The target is an HMA domain-containing protein from Pseudomonadota.

Target sequence, possibly a single domain of the protein: MQVFNVEGMSCGHCVRAITQAVQAKDPAASVRVDLAAKEVGVESALTPDQVIALISEEGYGVKLA

Starting antibody Fv, with heavy (HC) and light (LC) chains each numbered sequentially: VH: QVQLVQSGAEVKKPGASVKVSCKAFGYTFTDHPIHWVRQAPGQGLEWVGWIFPDSGNTKYAQKFQGRVTMTRDTSISTAYMELSRLRSDDTAVYYCARNDHYGDSDWFGVWGQGTMVTVSS VL: DIQMTQSPSSVSASVGDRVTIACRASQDVGGYLNWYQQRPGKAPQLLIYAASTLHSGVPSRFSGSGSGTDFTLTINSLQPEDFATYYCQQTRKLPFTFGGGTKLEIK

Here is the predicted structure of the unmutated complex.
């Protein structure tokens, strides 16, 4: 599981937006959003750079933890 | 005590701008989005937009795109909404509201007292 | 945008009555539906979130039900402080739209 630190992720809608962005590219991906820790965990065939790009396109600051 | 306190009532002429402030107390300002909602006299609630205070990111309802700007100053825990090129149908009470969440659900759990903006010639 | 339609737009009732307010979404909002109460001259206050979960401190005479497109707020045994305007709100997708409101008046 790759873990990312995500800024601007402080709402319930954020959980759905991030999950949908990743799963649109990899429908088999497992996405885990922790709003309190500001972390997103991803199990996917996507590379860390691909995941960062997808989350960034939704308007969040993101980096590999 | 968690609360949002807004700036006072404003009277403006058409074509002017107004900037409403919303100061947060009793919680970590950067942990919660702030929504702006307006209510024309005798009318319902209309979502204007929101801001994420940690990043400054915003989203506006399409009808306000180009006329509204939402900002914040995290050093004083304050959000702002500026509406430009005012016209008479912008007359409303403007509310700020804190986004609360559980899981992937959102609601507006804390509201400011409202700011009356009157636009008249 | 998801349009939210409330009915009725107003209702007259007496203290002790049971009142039901309907809210319909123009497309599926799942359970992402809130109810607010607004007393005259005051800001709205949350009653129910996630369609059926009572907000902390809200009396149990309030209840919410429904999913998808059709939702109901029920107020059992109306009290004098319940005479207000009620709004539903969807939070499935931006913009987070509100219903037109239902004004509950004393008969």
């Amino acid at each position: 599981m790759q873990v990312f630190n995500v800024e601007g992720m402080s709402c319930g809608h954020c959980v759905r937006a991030i999950t949908q962005a990743v799963q649109a590219k990899d429908p088999a991906a497992s996405v885990r959003v922790d709003l309190a820790a500001k972390e997103v965990g991803v199990e996917s065939a996507l590379t860390p750079d691909q995941v960062i790009a997808l989350i960034s396109e939704e308007g969040y600051g993101v980096k590999l933890a | 005590q968690v609360q949002l306190v807004q700036s006072g009532a404003e009277v403006k002429k058409p074509g002017a701008s107004v900037k409403v402030s919303c100061k947060a107390f009793g919680y970590t300002f950067t942990d919660h989005p702030i929504h702006w909602v307006r209510q024309a006299p005798g009318q319902g609630l209309e979502w204007v937009g929101w801001i994420f205070p940690d990043s400054g990111n915003t989203k506006y309802a399409q009808k306000f795109q180009g006329r509204v700007t939402m900002t914040r100053d995290t050093s004083i825990s304050t959000a702002y909404m500026e509406l430009s090129r005012l016209r008479s149908d912008d007359t409303a009470v403007y509310y700020c509201a804190r986004n609360d969440h559980y899981g992937d659900s959102d609601w507006f759990g804390v509201w400011g007292q409202g700011t009356m903006v009157t636009v008249s010639s | 945008d998801i349009q939210m339609t409330q009915s009725p737009s107003s209702v007259s009732a007496s203290v002790g009555d049971r009142v039901t307010i309907a809210c319909r979404a123009s497309q599926d909002v799942g359970g992402y539906l809130n109810w607010y109460q607004q007393r005259p001259g005051k800001a709205p206050q949350l009653l129910i979130y996630a369609a059926s979960t009572l907000h902390s401190g809200v009396p149990s005479r309030f209840s919410g039900s429904g999913s998808g497109t059709d939702f109901t707020l029920t107020i059992n045994s109306l009290q004098p402080e319940d005479f207000a305007t009620y709004y539903c709100q969807q939070t499935r997708k931006l913009p987070f739209t509100f219903g037109g409101g239902t004004k509950l008046e004393i008969k």

Every structure and binding outcome here is a computed prediction, not a measurement.

## HC 30 and 31

Does changing HC threonine 30 and HC aspartate 31 to tyrosine help or harm binding? It harms predicted binding greatly, so the starting design remains the template, the best design so far. In CDR-H1, HC Asp31 forms a salt bridge with target Lys38, which HC Thr30 only grazes. The mutant has no reliable pose, perhaps because of the lost charge or the added bulk.

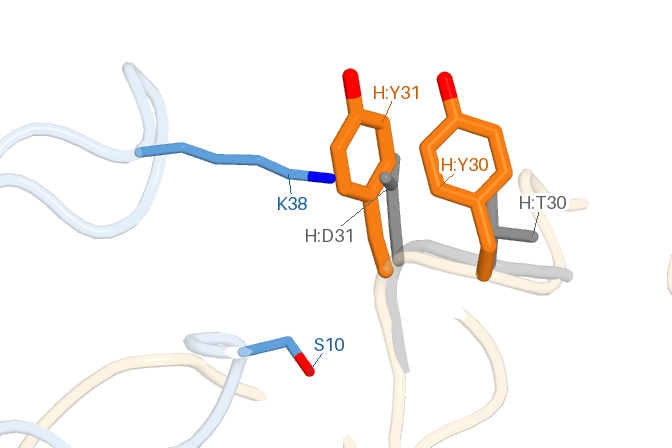
Tyrosines at HC 30 and 31 are overlaid on the earlier pose near Ser10 and Lys38, with old side chains gray, new ones orange and target residues blue. Each close-up shows one of several predicted models, with close polar atoms joined by dashes; a bond that most other predictions lack is treated as absent in the text.

## HC 105 and LC 92

With HC serine 105 to valine and LC arginine 92 to asparagine, does the mutant bind more tightly? Yes, it is predicted to, and it becomes the template. HC 105 in CDR-H3 stays peripheral, LC 92 in CDR-L3 keeps its backbone hydrogen bond to target Arg16, and HC Asp54 loses one to target Gly8. Removing a positive charge beside Arg16 may help, though neither substitution is tested alone.

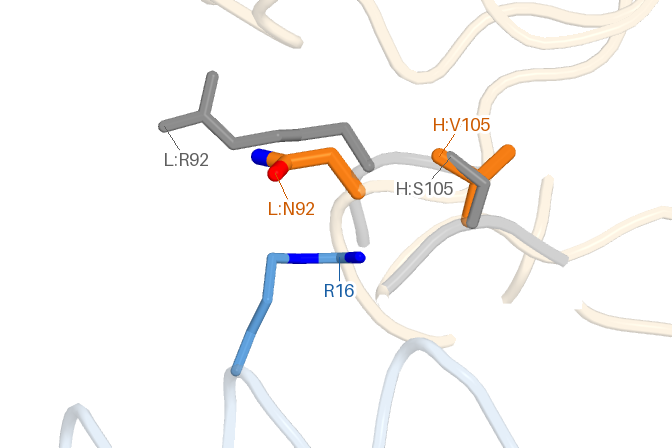
The substitutions to LC Asn92 and HC Val105 appear with target Arg16.

## HC 54, 59, 103 and 106

Do HC aspartate 54 to tryptophan, lysine 59 to tyrosine, glycine 103 to threonine and aspartate 106 to methionine make the binder less effective? Yes, far less in the prediction, with no dependable pose. In the template, HC Asp54 pairs with target Lys38, and HC Asp106 hydrogen-bonds to the backbone of target Gly12 and His13. Hydrophobic replacements probably cannot do either job, although the two more peripheral substitutions may share the blame.

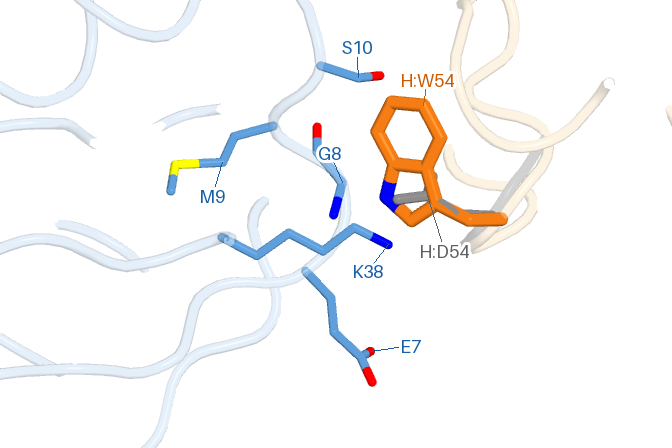
The substitution to HC Trp54 is overlaid on the earlier pose beside target Glu7, Gly8 and Lys38.

## HC 53, 55 and 101, LC 31

Should we worry about HC proline 53 to alanine, HC serine 55 to alanine, HC histidine 101 to tyrosine and LC glycine 31 to threonine? No, predicted binding improves, and all four carry forward. HC Tyr101 in CDR-H3 keeps histidine's contacts with target Cys11 and Leu35 and adds Ser10. HC Ala55 now rests against target Glu7, and HC Asp106 against His13. This broader packing may explain the gain, as the other two substitutions make no lasting contact.

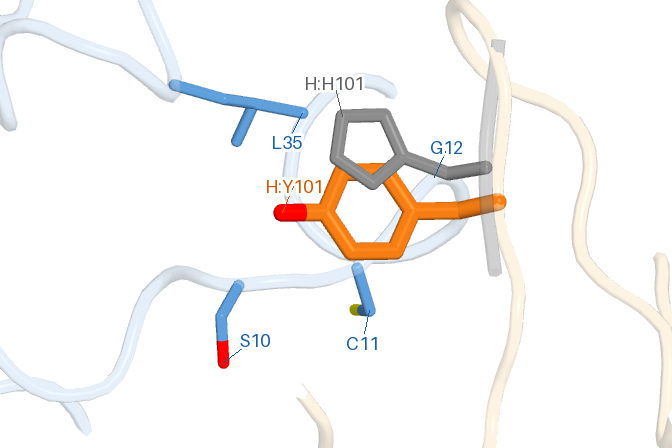
The substitution to HC Tyr101 appears with target Ser10, Cys11 and Leu35.

## HC 103 and LC 96

Does binding drop with HC glycine 103 to tyrosine and LC phenylalanine 96 to leucine? Yes, it is predicted to drop. HC Tyr103 only skims the target, as glycine does. In CDR-L3, LC Leu96 loses the ring's contact with target His13, and HC Asp106 also stops packing there, suggesting that this histidine favors an aromatic neighbor.

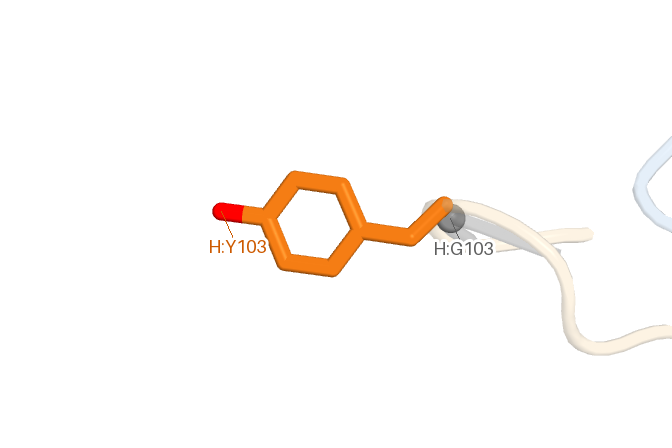
The substitution to HC Tyr103 is shown, with no target residue near enough to draw.

## HC 101 and LC 92

Might HC tyrosine 101 to asparagine with LC asparagine 92 to leucine bind more poorly? Yes, poorer binding is expected. LC Leu92 retains the backbone bond to target Arg16, but the smaller HC Asn101 keeps only target Cys11, giving up Ser10 and Leu35. That lost coverage is a plausible cause.

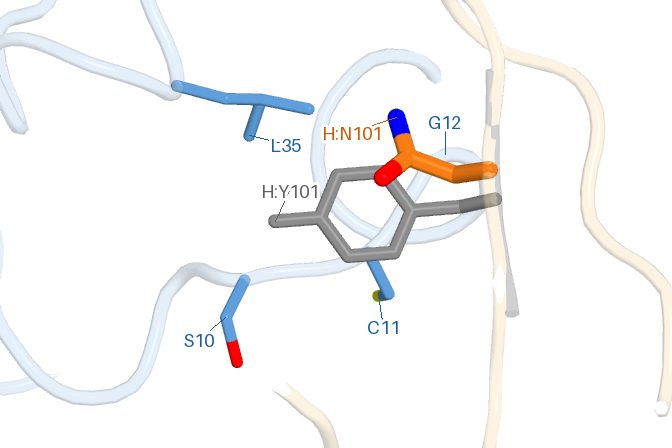
The substitution to HC Asn101 appears with target Ser10, Cys11 and Leu35.

## HC 104 and LC 32

Do HC aspartate 104 to serine and LC tyrosine 32 to threonine help or harm? They harm predicted binding badly. Both original residues lie against target Arg16. HC Ser104 keeps its backbone bond there but packs only against target Val15, while LC Thr32 in CDR-L1 hardly reaches the arginine. Both replacements seem too short to cradle it.

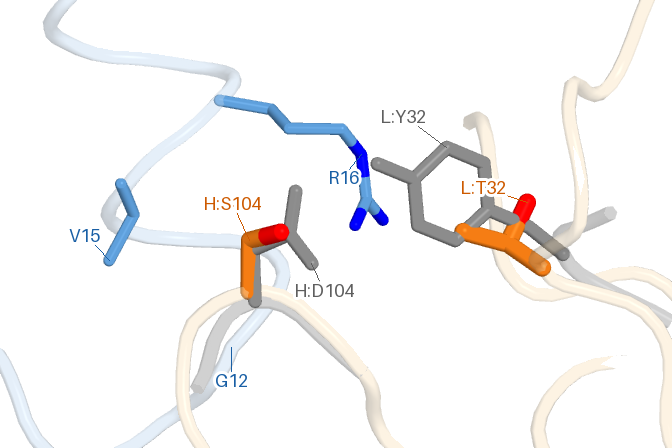
The substitutions to HC Ser104 and LC Thr32 appear with target Val15 and Arg16.

## HC 33 and LC 32

Does a mutant with HC proline 33 to leucine and LC tyrosine 32 to glutamate bind more tightly than the template? No, modelled binding is much weaker, with no trustworthy pose. HC Pro33 sits against target Ser10, where leucine may be too large. LC Glu32 could complement the charge of target Arg16, but removes the ring that supports it.

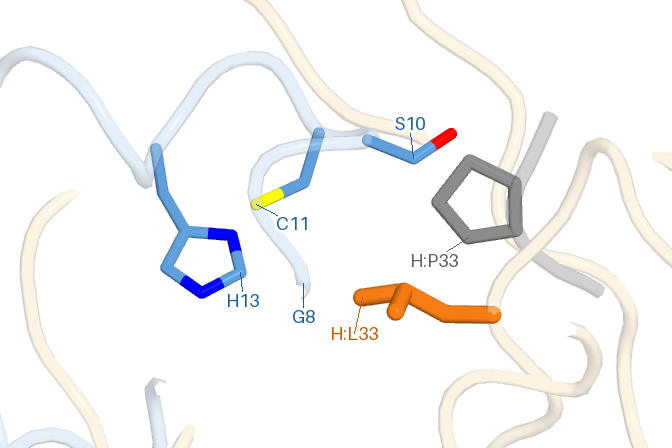
The substitution to HC Leu33 appears with target Gly8, Ser10, Cys11 and His13.

## HC 33

Does HC proline 33 to arginine alone make the binder less effective? Yes, it is predicted to be far less effective. Arginine trades contact with target Ser10 for packing against Cys11 and hydrogen bonds to Gly8 and Tyr60. However, HC Trp50 and HC Phe52 both lose target Cys11, and the latter loses Cys14 too. The long side chain appears to gain its contacts at its neighbors' expense.

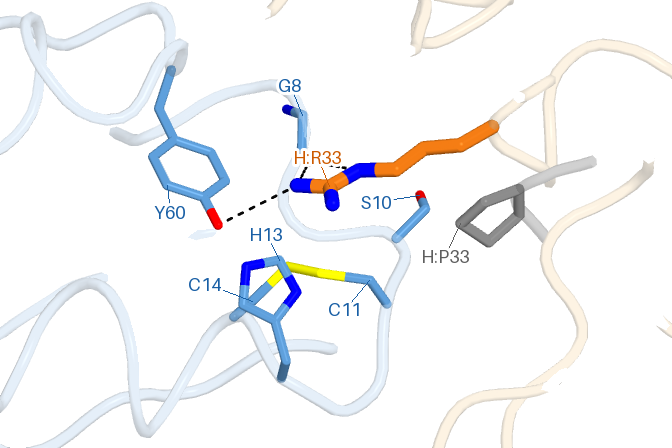
The substitution to HC Arg33 appears with target Gly8, Cys11, Cys14 and Tyr60.

## HC 31 and 99, LC 92 and 96

Is there reason to fear HC aspartate 31 to serine, HC asparagine 99 to serine, LC asparagine 92 to aspartate and LC phenylalanine 96 to leucine? Yes, binding is predicted to worsen. The two HC positions have only faint contacts in this template. LC Asp92 gains a salt bridge with target Arg16, but LC Leu96 again loses target His13, which may matter more.

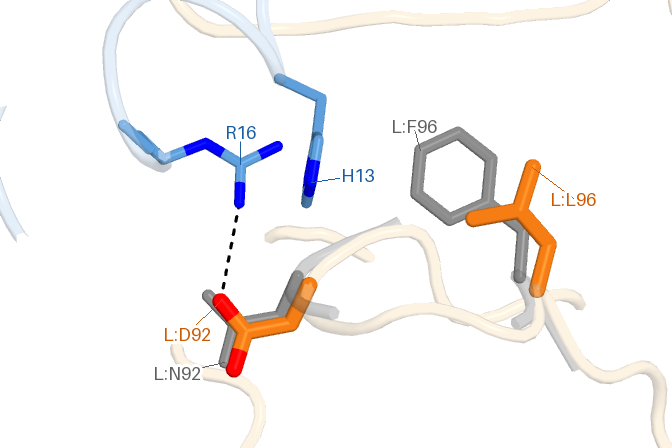
The substitutions to LC Asp92 and LC Leu96 appear with target His13 and Arg16.

## HC 99, 101 and 104, LC 93

Does binding fall with HC asparagine 99 to phenylalanine, HC tyrosine 101 to serine, HC aspartate 104 to glutamate and LC lysine 93 to arginine? Yes, computed binding falls steeply, and the mutant cannot be placed reliably. The template's HC Tyr101 covers target Ser10, Cys11 and Leu35, while HC Asp104 holds Val15 and Arg16. Disturbing both could unseat CDR-H3, though no single cause is isolated.

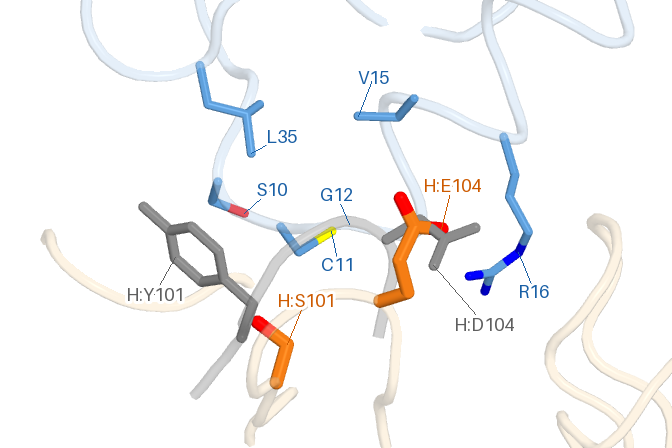
The substitutions to HC Glu104 and HC Ser101 appear with target Cys11, Val15, Arg16 and Leu35.

## LC 53 and 92

Might LC threonine 53 to isoleucine and LC asparagine 92 to aspartate weaken binding? No, similar binding is expected, and the template stays. LC 53 in CDR-L2 makes no stable contact either way. LC Asp92 adds a salt bridge to target Arg16 and a backbone bond to His13, but the cost of pulling a charge out of water may cancel the benefit.

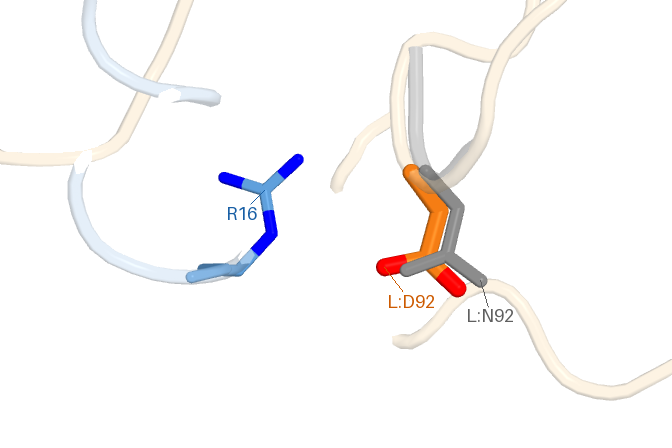
The substitution to LC Asp92 appears with target Arg16.

## HC 31 and LC 32

Do HC aspartate 31 to serine and LC tyrosine 32 to threonine help or hurt? They hurt predicted binding. HC 31 brushes target Ser10 before and after, whereas LC Thr32 gives up most of tyrosine's contact with target Arg16. The missing ring is the likelier cause.

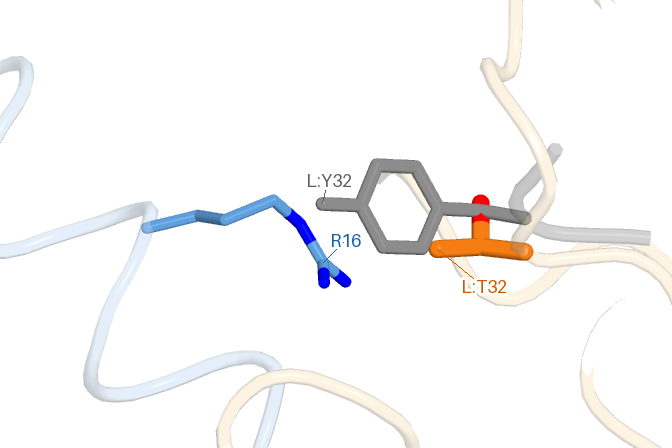
The substitution to LC Thr32 appears with target Arg16.

## HC 101

Does HC tyrosine 101 to glycine tighten binding? No, predicted binding is far weaker. Packing against target Ser10, Cys11 and Leu35 disappears, as does that of HC Asp106 against His13. This lone substitution isolates the tyrosine's importance, probably as a broad contact surface, although glycine may also loosen the loop.

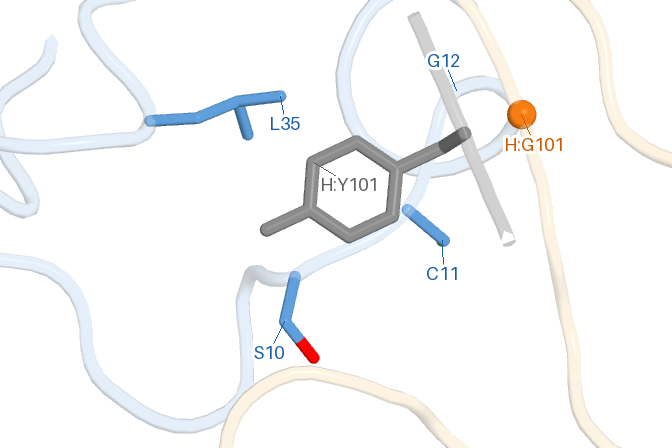
The substitution to HC Gly101 appears with target Ser10, Cys11 and Leu35.

## HC 33 and 52

Do HC proline 33 to alanine and HC phenylalanine 52 to histidine make the binder less effective? No, it is predicted to be more effective, and this mutant becomes the template. In CDR-H2, HC His52 keeps phenylalanine's packing against target Gly8, Ser10 and Cys11 and swaps Cys14 for Met9. It also hydrogen-bonds to the Gly8 and Ser10 backbones and the Ser10 side chain, so a polar ring seems to suit this loop. HC Ala33 eases away from target Ser10 and may make room. The gain comes despite HC Asp54 losing its salt bridge.

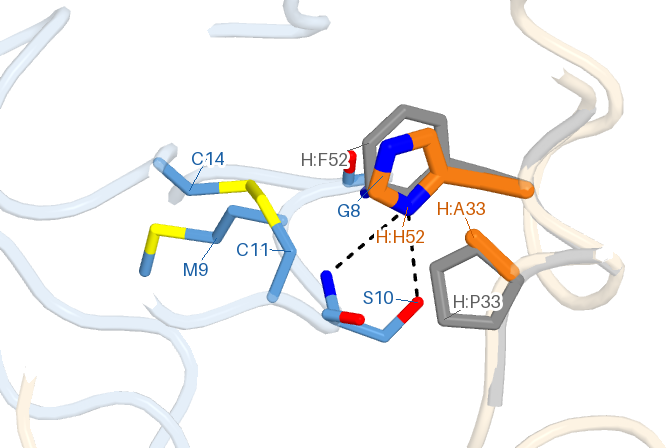
The substitutions to HC His52 and HC Ala33 appear with target Gly8, Met9, Ser10, Cys11 and Cys14.

## LC 32 and 96

Should LC tyrosine 32 to glutamate and LC phenylalanine 96 to tyrosine worry us? Yes, binding is predicted to worsen sharply. LC Glu32 forms a salt bridge with target Arg16, but HC Asp104 loses its own, and LC Asn92 loses a hydrogen bond there. LC Tyr96 also retreats from target His13. The new charge may simply compete with the arginine's existing partners.

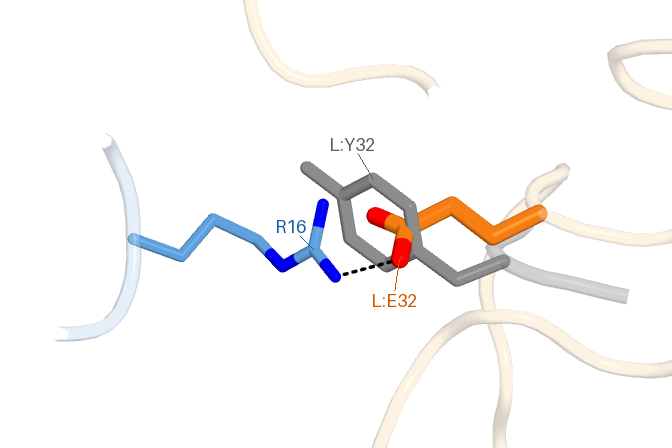
The substitution to LC Glu32 appears with target Arg16.

## HC 108

Does binding drop with HC phenylalanine 108 to methionine? No, predicted binding climbs, and the substitution joins the template. Neither residue at this CDR-H3 position keeps contact with the target, and HC Asp106 loses its packing against target His13. The contacts do not explain this gain.

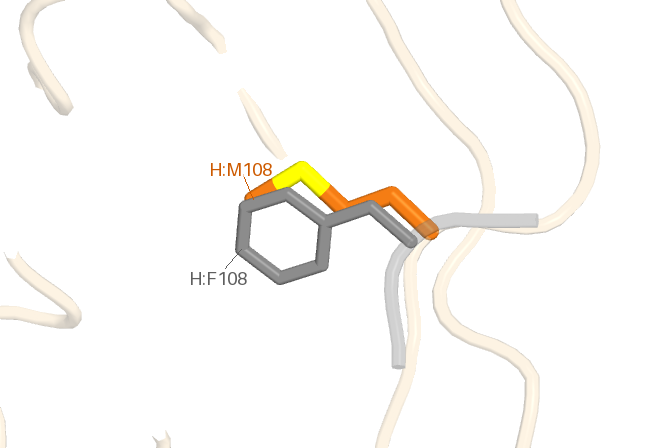
The substitution to HC Met108 is shown, with no target residue near enough to draw.

## HC 54 and LC 92

Might HC aspartate 54 to tyrosine with LC asparagine 92 to aspartate bind more poorly? Yes, much poorer binding is expected. In this template, HC Asp54 again bonds to target Gly8 and pairs with Lys38. Tyrosine instead bonds to target Glu7 and lies against Glu7 and Gly8, while HC His52 and HC Asn57 each lose a bond to the target backbone. LC Asp92 gains its salt bridge with target Arg16 and is tolerated in an earlier mutant, so suspicion falls on the tyrosine.

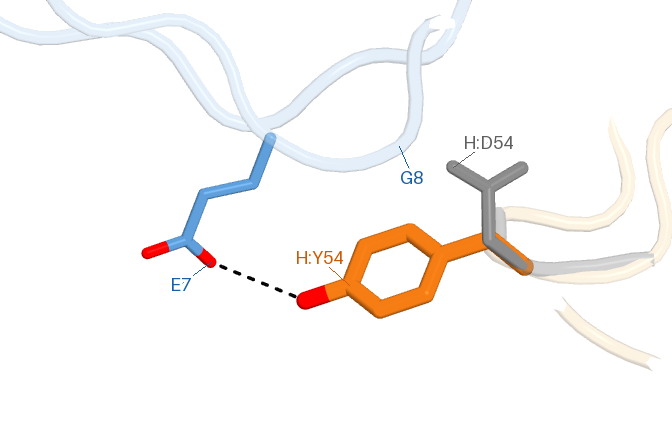
The substitution to HC Tyr54 appears with target Glu7 and Gly8, with the old binder overlaid on the new pose.

## What the predictions favor

The best design is the template completed by HC Met108, and it is predicted to bind far better than the start, with a confidently modelled interface. It also carries HC Ala33, His52, Ala53, Ala55, Tyr101 and Val105, and LC Thr31 and Asn92.

Its sequence: VH: QVQLVQSGAEVKKPGASVKVSCKAFGYTFTDHAIHWVRQAPGQGLEWVGWIHADAGNTKYAQKFQGRVTMTRDTSISTAYMELSRLRSDDTAVYYCARNDYYGDVDWMGVWGQGTMVTVSS VL: DIQMTQSPSSVSASVGDRVTIACRASQDVGTYLNWYQQRPGKAPQLLIYAASTLHSGVPSRFSGSGSGTDFTLTINSLQPEDFATYYCQQTNKLPFTFGGGTKLEIK

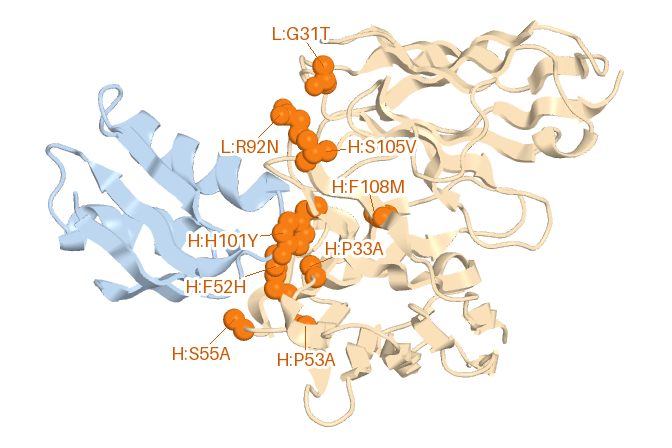
The whole complex shows the target in pale blue, the binder in pale orange and side chains changed from the start as orange spheres.

Along the target loop from Gly8 to Cys11, the predictions favor hydrogen-bonding side chains flanked by aromatic ones. HC His52, Asp54 and Asn57 bond to the target backbone, with the aspartate also pairing with target Lys38. HC Trp50 and Tyr101 cover target Cys11, and the tyrosine reaches Ser10 and Leu35 too.

At the adjoining helix, they favor short acidic side chains and rings. HC Asp106 bonds to the backbone of target Gly12 and His13, while LC Leu94 and Phe96 lie against that histidine. HC Asp104, LC Tyr32 and a neutral, polar LC Asn92 surround target Arg16.

They argue against bulky residues at HC 33 or 54, small ones at HC 101, and loss of the rings at LC 32 or 96, though several of these lessons rest on combined substitutions. Extra negative charge near target Arg16 brings no predicted gain in any mutant tried, and new contacts that displace established ones often fare badly.